# Fitting a minibinder to a sigma factor, mutant by mutant

The surface this binder covers is mostly helical, with nonpolar side chains lying among acidic and basic ones. It belongs to an RNA polymerase sigma factor from Thermotogota, and the sequence used here may be just one domain of that protein.

Target sequence: MNEKKLVEALKRKEDWAYEVLYREFAPKIGSIAKSFLNTDDVDDVVQDVFLRIFKGIKKFRGDSKLSTWIYRIAVNVCKDYLQKYKKRNEFLTDFQEKDNEEEIYIQPEAKENVLDEVLRSITAERVQKALEKLSPEDRLLIKLRDIDGLSYEEIASVLQKPVGTVKSRLHYARKRLGNLLKEGETVER

Starting binder: SDEFDEKAYEELHKIYVAGKASGDKAKAKEILKKKAEELLKEAKTKDQKNLVIGAFTHYYFWI

The two are predicted to dock like this:
Amino acid sequence: MNEKKLVEALKRKEDWAYEVLYREFAPKIGSIAKSFLNTDDVDDVVQDVFLRIFKGIKKFRGDSKLSTWIYRIAVNVCKDYLQKYKKRNEFLTDFQEKDNEEEIYIQPEAKENVLDEVLRSITAERVQKALEKLSPEDRLLIKLRDIDGLSYEEIASVLQKPVGTVKSRLHYARKRLGNLLKEGETVER
Amino acid sequence: SDEFDEKAYEELHKIYVAGKASGDKAKAKEILKKKAEELLKEAKTKDQKNLVIGAFTHYYFWI
């Protein structure tokens, strides 16, 4: 579908245009929200994003891609939900000292096939647990870049930040993730 | 340092993107592992080696 024609139909509030948009973007918005908010329960987020698209599409000037504008809305809605979650769950925070209850350690300095030894000790579940210990912003950056494959320029446009800031913050988010994966690999003596 | 760290992440990211596009996860994981082994040989410090292992680990499980 031509994006220009779709945007015009969205502005005219035509039902078919919103159906097309929902099919294309609802899964993408949900995936971003699941990562950012660290929950599978994101139907209300997706609904709120589409309500904001409906109310705000007349203000869309085409300064960016439609997808970039939609992702900005999604991120902003998620920030509102994150604030709500903080108020309800202030005693459930990231980066707590009790993160070390399940520890399996393999020496990364083994001389042969060190990566095979890492793979024997680390599972998808342990990678997911490490992601959950990151800040929401770190999870979002890793999700957008390392999982979804957006360019640094696209992420900068979505987050409305300089490209250099995006690169720097992602660098440190990746380091924090690496440290969390390393800390989960300890041997009891 | 920063230059090695950026190189390592960019090279592994390219393989992840190509592997995701191809849809052949097993082949992509093998290519990722081979590149990570090459980067480990180039790493000169323990910190650089740990960075390569960490980057390999999270890309491997996201393919």

Every structure and every effect on binding below comes from a prediction model, so read them as plausible estimates rather than measurements.

Each mutant is built on the best design so far, the incumbent, and compared with it. The binder has 63 residues, and every residue numbered above 100 belongs to the target.

## 1. Asn50→Glu and Gly54→Thr

Both mutations sit in the binder's third helix. The starting design cannot be placed reliably on the target, so neither original residue has contacts to describe.

The modelled interface improves greatly, and this mutant becomes the incumbent. Thr54 rests against target residues Leu177 and Gly178, while Glu50 just grazes Lys182. Replacing glycine may steady the helix and supply a surface to pack with, though the two mutations cannot be credited separately.

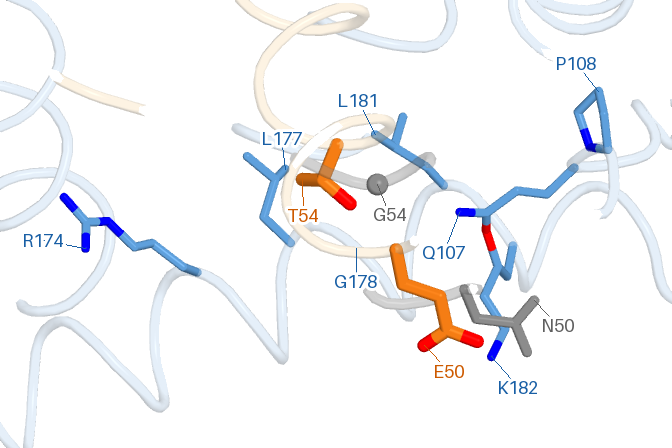
Gly54→Thr and Asn50→Glu near Leu177, Gly178 and Lys182, with old side chains in gray, new ones in orange and target residues in blue. Here and below, any dashes link polar atoms that lie close in one sampled model; only those that persist from model to model count as bonds in the text.

## 2. Glu50→Thr and Tyr59→Gln

Glu50 has only its light contact with Lys182. Tyr59, further along helix 3, lies against the target's Asp146 and hydrogen-bonds to its backbone.

The modelled interface deteriorates sharply, and the incumbent stays. The binder no longer has a dependable placement, so there are no new contacts to read. Losing the tyrosine's ring and hydrogen bond is a plausible cause, but Thr50 may contribute.

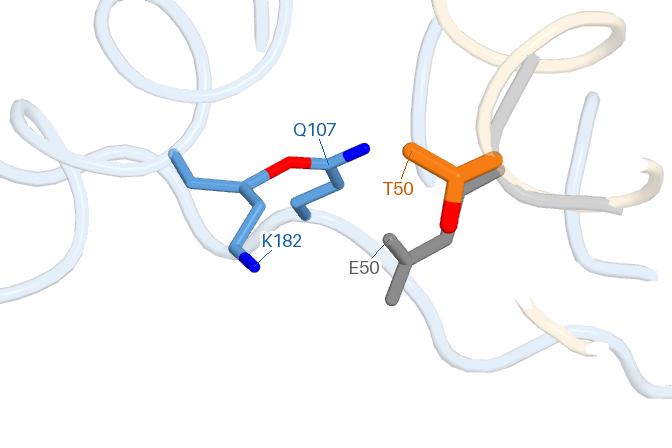
Glu50→Thr near target Gln107 and Lys182, with the mutant laid onto the incumbent's pose.

## 3. Glu10→Asp and Ile53→Lys

In helix 1, Glu10 brushes the target's Arg145. In helix 3, Ile53 sits against Val114.

Together these mutations make the modelled interface deteriorate, and neither is kept. Asp10 does form a salt bridge with Arg145 and a hydrogen bond to Tyr152, but the binder's Glu6 loses its hold on that tyrosine. Lys53 lies along Val114 and Val118. Placing a charge beside two nonpolar side chains may cost more than the new polar contacts return.

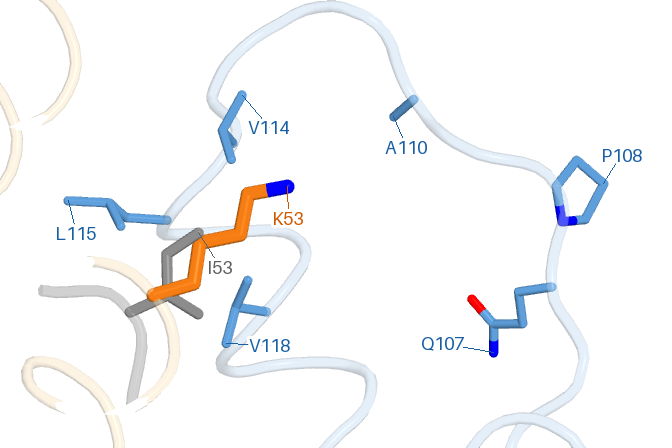
Ile53→Lys beside target Val114, Leu115 and Val118.

## 4. Glu50→Trp

The glutamate that grazes Lys182 gives way to the largest aromatic side chain.

The modelled interface is essentially unchanged, so Glu50 stays. Trp50 touches Ile106, Gly178, Leu181 and Lys182, and hydrogen-bonds to the Gly178 backbone. Meanwhile, helix 1 trades some contacts for others, with Glu6 again leaving Tyr152. Gains and losses may cancel here, a reminder that touching more of the target need not make a better design.

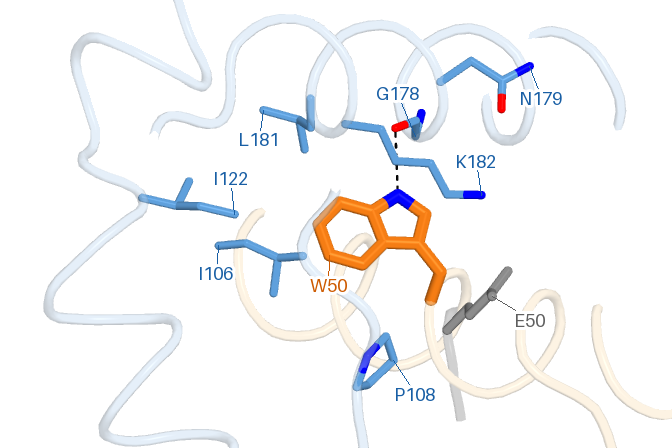
Glu50→Trp among target Ile106, Gly178, Leu181 and Lys182.

## 5. Glu37→Phe and Phe56→Val

Glu37, in helix 2, only skims the target's Leu115. Phe56, in helix 3, presses against both Leu115 and Leu119.

This pair is dropped because the modelled interface deteriorates. Phe37 makes no more contact than the glutamate, and Val56 scarcely reaches Leu115. The binder's Lys33 and Leu40 also come away from that leucine. Valine is probably too short to cover the patch as the ring does, although its effect is not isolated.

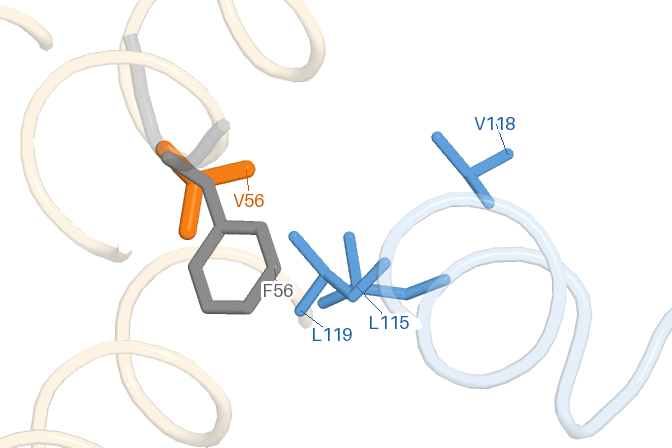
Phe56→Val facing target Leu115, Val118 and Leu119.

## 6. His58→Leu

His58, in helix 3, makes glancing contact with the target's Val127 and Leu177.

With leucine in its place, the modelled interface improves greatly, giving a new incumbent. Leu58 settles against Ile147. The surroundings are largely nonpolar, and a hydrocarbon side chain probably suits them better than histidine, whose ring nitrogens need hydrogen-bond partners when buried.

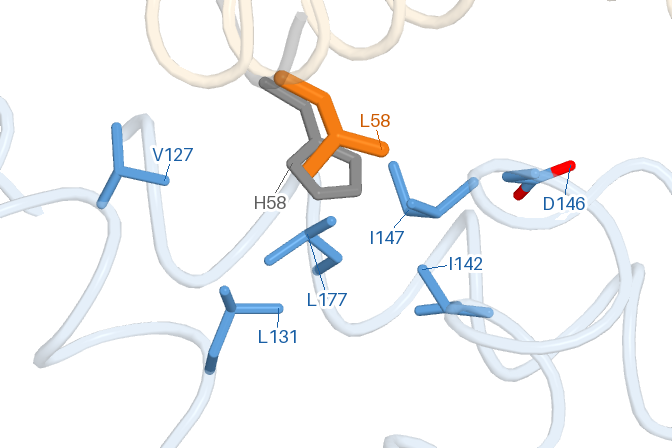
His58→Leu among target Val127, Leu131, Ile147 and Leu177.

## 7. Tyr16→Arg and Glu50→Asp

Tyr16, in helix 1, leans on the target's Ile147. In the current incumbent, Glu50 forms a salt bridge with Lys182.

The modelled interface deteriorates badly, and both mutations are discarded. Asp50 keeps the salt bridge, while Arg16 still touches Ile147 and hydrogen-bonds to its backbone. However, the binder's His13 loses its own bond to that backbone, and Leu58 shifts from Ile147 to Asp146. Disturbed packing around Ile147 looks like the main problem.

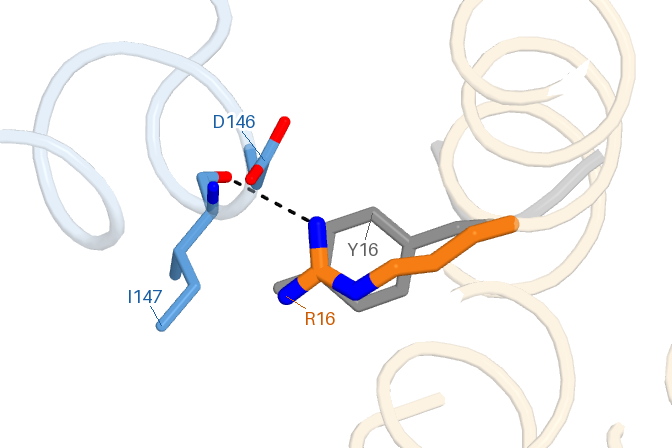
Tyr16→Arg next to target Asp146 and Ile147.

## 8. Lys33→Arg and Asp47→Thr

Lys33, in helix 2, lies across Leu115 and forms a salt bridge with Asp116. Asp47, in helix 3, just reaches Lys175.

The result is a large deterioration in the modelled interface, so the incumbent stands. Arg33 preserves the salt bridge but not the leucine contact, and Thr47 finds no stable partner. Over in helix 1, Glu6 loses its salt bridges to Arg145 and Arg174. The effects seem to spread across the interface, and either mutation could be responsible.

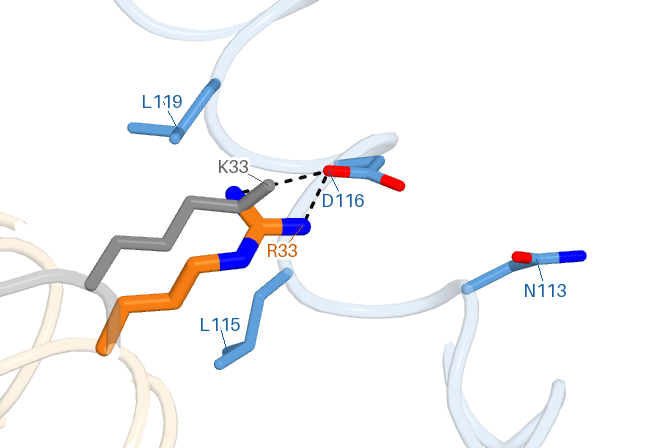
Lys33→Arg near target Leu115, Asp116 and Leu119.

## 9. Glu50→Asp and Leu51→Asp

Two neighbors in helix 3 become aspartate. Glu50 pairs with the target's Lys182, while Leu51 has no consistent target contact.

The modelled interface holds about level, and the mutations are not carried forward. Asp50 maintains the bridge to Lys182, and Asp51 adds one to Lys175. Exposed salt bridges often yield little because water competes for the charges, which may be the case here. The tolerance of Asp50 also suggests that Tyr16→Arg is the costly change in mutant 7.

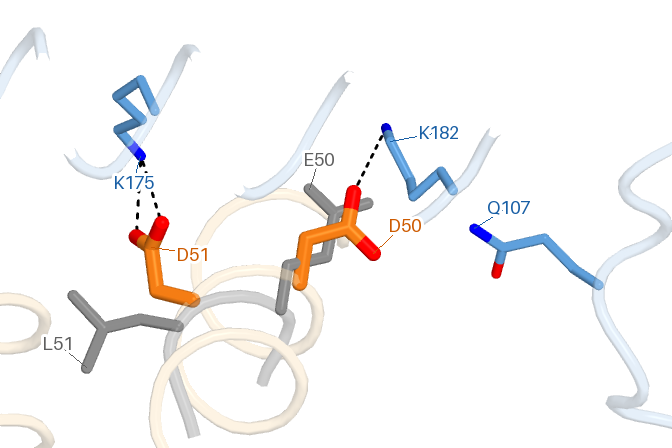
Glu50→Asp and Leu51→Asp near target Gln107, Lys175 and Lys182.

## 10. Glu6→Lys

This mutation reverses a charge in helix 1. Glu6 forms salt bridges with Arg145 and Arg174, and both touches and hydrogen-bonds to Tyr152.

The modelled interface deteriorates steeply, and Glu6 is retained. Lys6 makes no lasting contact with the target. The two arginines probably repel its positive charge, and it cannot accept a hydrogen bond as a carboxylate can.

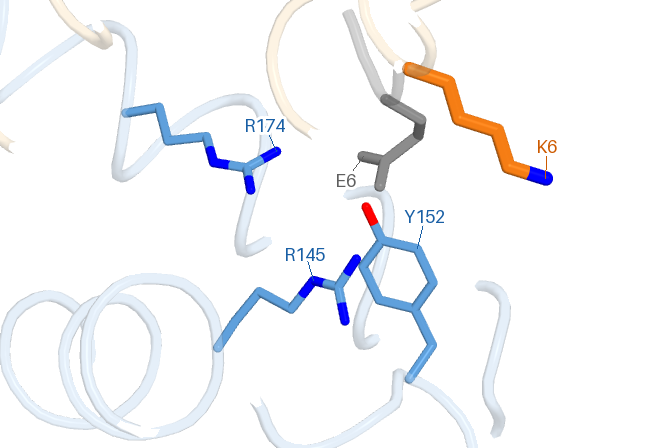
Glu6→Lys facing target Arg145, Tyr152 and Arg174.

## 11. Tyr59→Arg

Tyr59, which rests on the target's Asp146 and bonds to its backbone, now changes alone.

Arginine makes the modelled interface deteriorate severely and is rejected. Arg59 keeps both kinds of contact and even adds a salt bridge to Asp146, so the local contacts do not explain the result. Elsewhere, His13 loses its hydrogen bond to Ile147 and Ile53 leaves Val114, hinting that the rigid ring helps seat the whole binder.

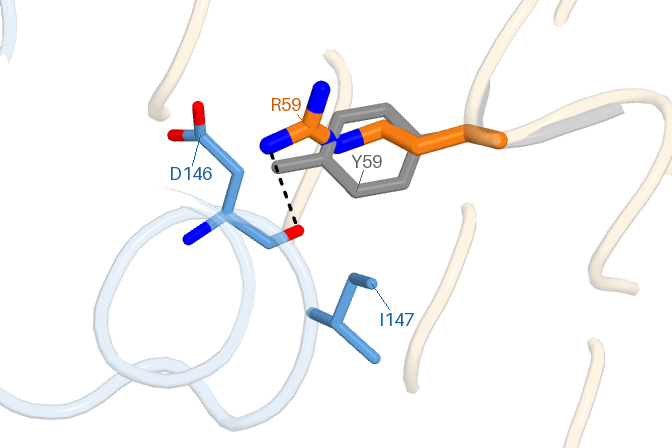
Tyr59→Arg beside target Asp146 and Ile147.

## 12. Ala55→Leu

Ala55 is a small helix 3 residue with no persistent contact to the target.

Here the modelled interface improves, and the mutant takes over as incumbent. Leu55 reaches Asp146. The binder's Tyr9 moves from Arg174 to Arg145, and Leu51 now meets Arg174, although the Glu6–Arg174 and Glu10–Arg145 salt bridges are lost. The longer side chain probably fills space that alanine leaves open.

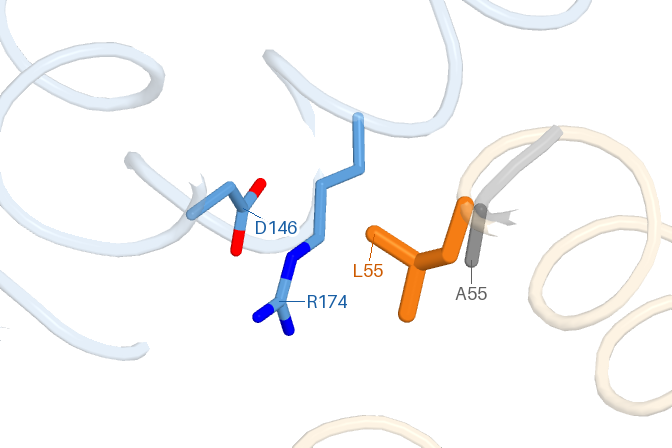
Ala55→Leu near target Asp146 and Arg174.

## 13. Glu6→Arg and Phe56→Asp

Glu6 now engages the target's Arg145 and Tyr152, while Phe56 covers Leu115 and Leu119.

The modelled interface deteriorates dramatically, leaving the incumbent in place. Neither new residue holds a contact, the binder shifts position, and Lys33 and Leu40 lose touch with Leu115. Both mutations are likely to hurt, since one puts a positive charge near an arginine and the other offers a carboxylate to two leucines.

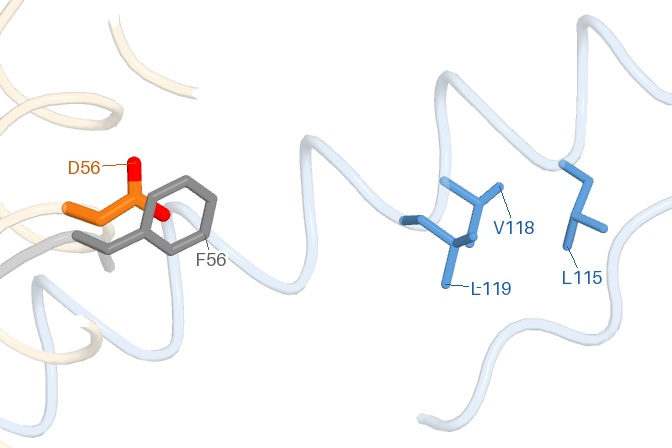
Phe56→Asp facing target Leu115, Val118 and Leu119.

## 14. Glu37→Thr

Back in helix 2, Glu37 still only skims the target's Leu115.

There is no appreciable change in the modelled interface, and Glu37 remains. Thr37 touches the leucine just as lightly, while Lys33 stops packing against it. Position 37 appears peripheral, which points toward Phe56→Val as the likelier source of trouble in mutant 5.

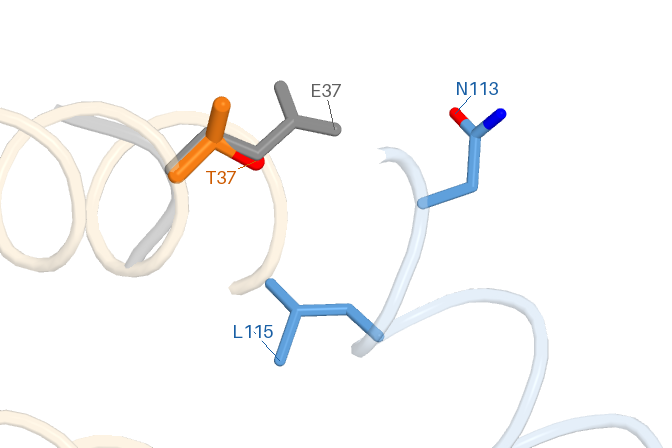
Glu37→Thr near target Asn113 and Leu115.

## 15. Phe56→Leu and Leu58→Asn

Both positions make nonpolar contacts from helix 3: Phe56 with Leu115 and Leu119, and Leu58 with Leu131 and Ile147.

The modelled interface deteriorates, and the pair is set aside. Leu56 still reaches both leucines, but Asn58 only brushes Val127, Leu177 and Leu181, and Leu55 comes off Asp146. The polar asparagine is the likelier cause, in keeping with leucine's advantage over histidine at this position.

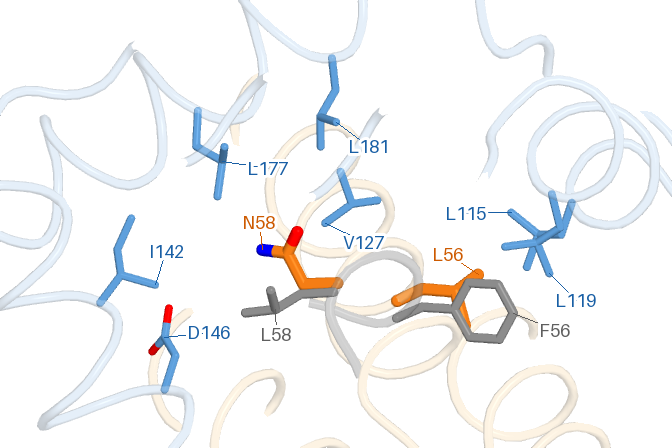
Leu58→Asn and Phe56→Leu with target Leu115, Leu119, Val127, Leu177 and Leu181.

## What this target wants

The best design overall is mutant 12, which carries Asn50→Glu, Gly54→Thr, Ala55→Leu and His58→Leu. Its interface is confidently predicted and ranks far above that of the start.

Final binder: SDEFDEKAYEELHKIYVAGKASGDKAKAKEILKKKAEELLKEAKTKDQKELVITLFTLYYFWI

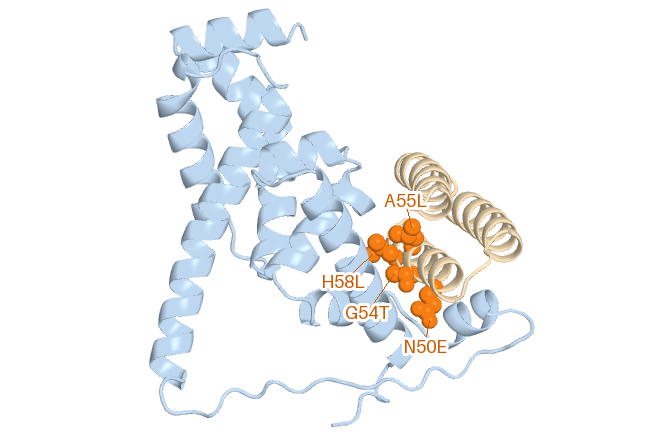
The final complex, with the target in pale blue, the binder in pale orange and side chains that differ from the start as orange spheres.

The predictions favor a largely nonpolar face on helix 3. Leucine has the most direct support at position 58, against Leu131 and Ile147, and at 55, against Asp146. Paired mutations suggest threonine over glycine at 54, a nonpolar residue at 53, and a large hydrophobic one at 56 to cover Leu115 and Leu119. The binder's Thr57, Tyr60, Phe61 and Trp62 extend this face, though no mutant tests them.

Around that core, the predictions favor an acid at position 6 for Arg145 and Tyr152, tyrosine at 59 for Asp146, and probably tyrosine at 16 for Ile147. Lys33 and Asp47 pair with Asp116 and Lys175 and fare poorly when changed together, whereas positions 37 and 50 accept some variation.

The changes to avoid, by these predictions, are a positive charge at 6 or 59 and, less certainly, at 16 or 53, a polar residue at 58, and a small or charged one at 56. An extra salt bridge is not expected to make up for lost nonpolar packing.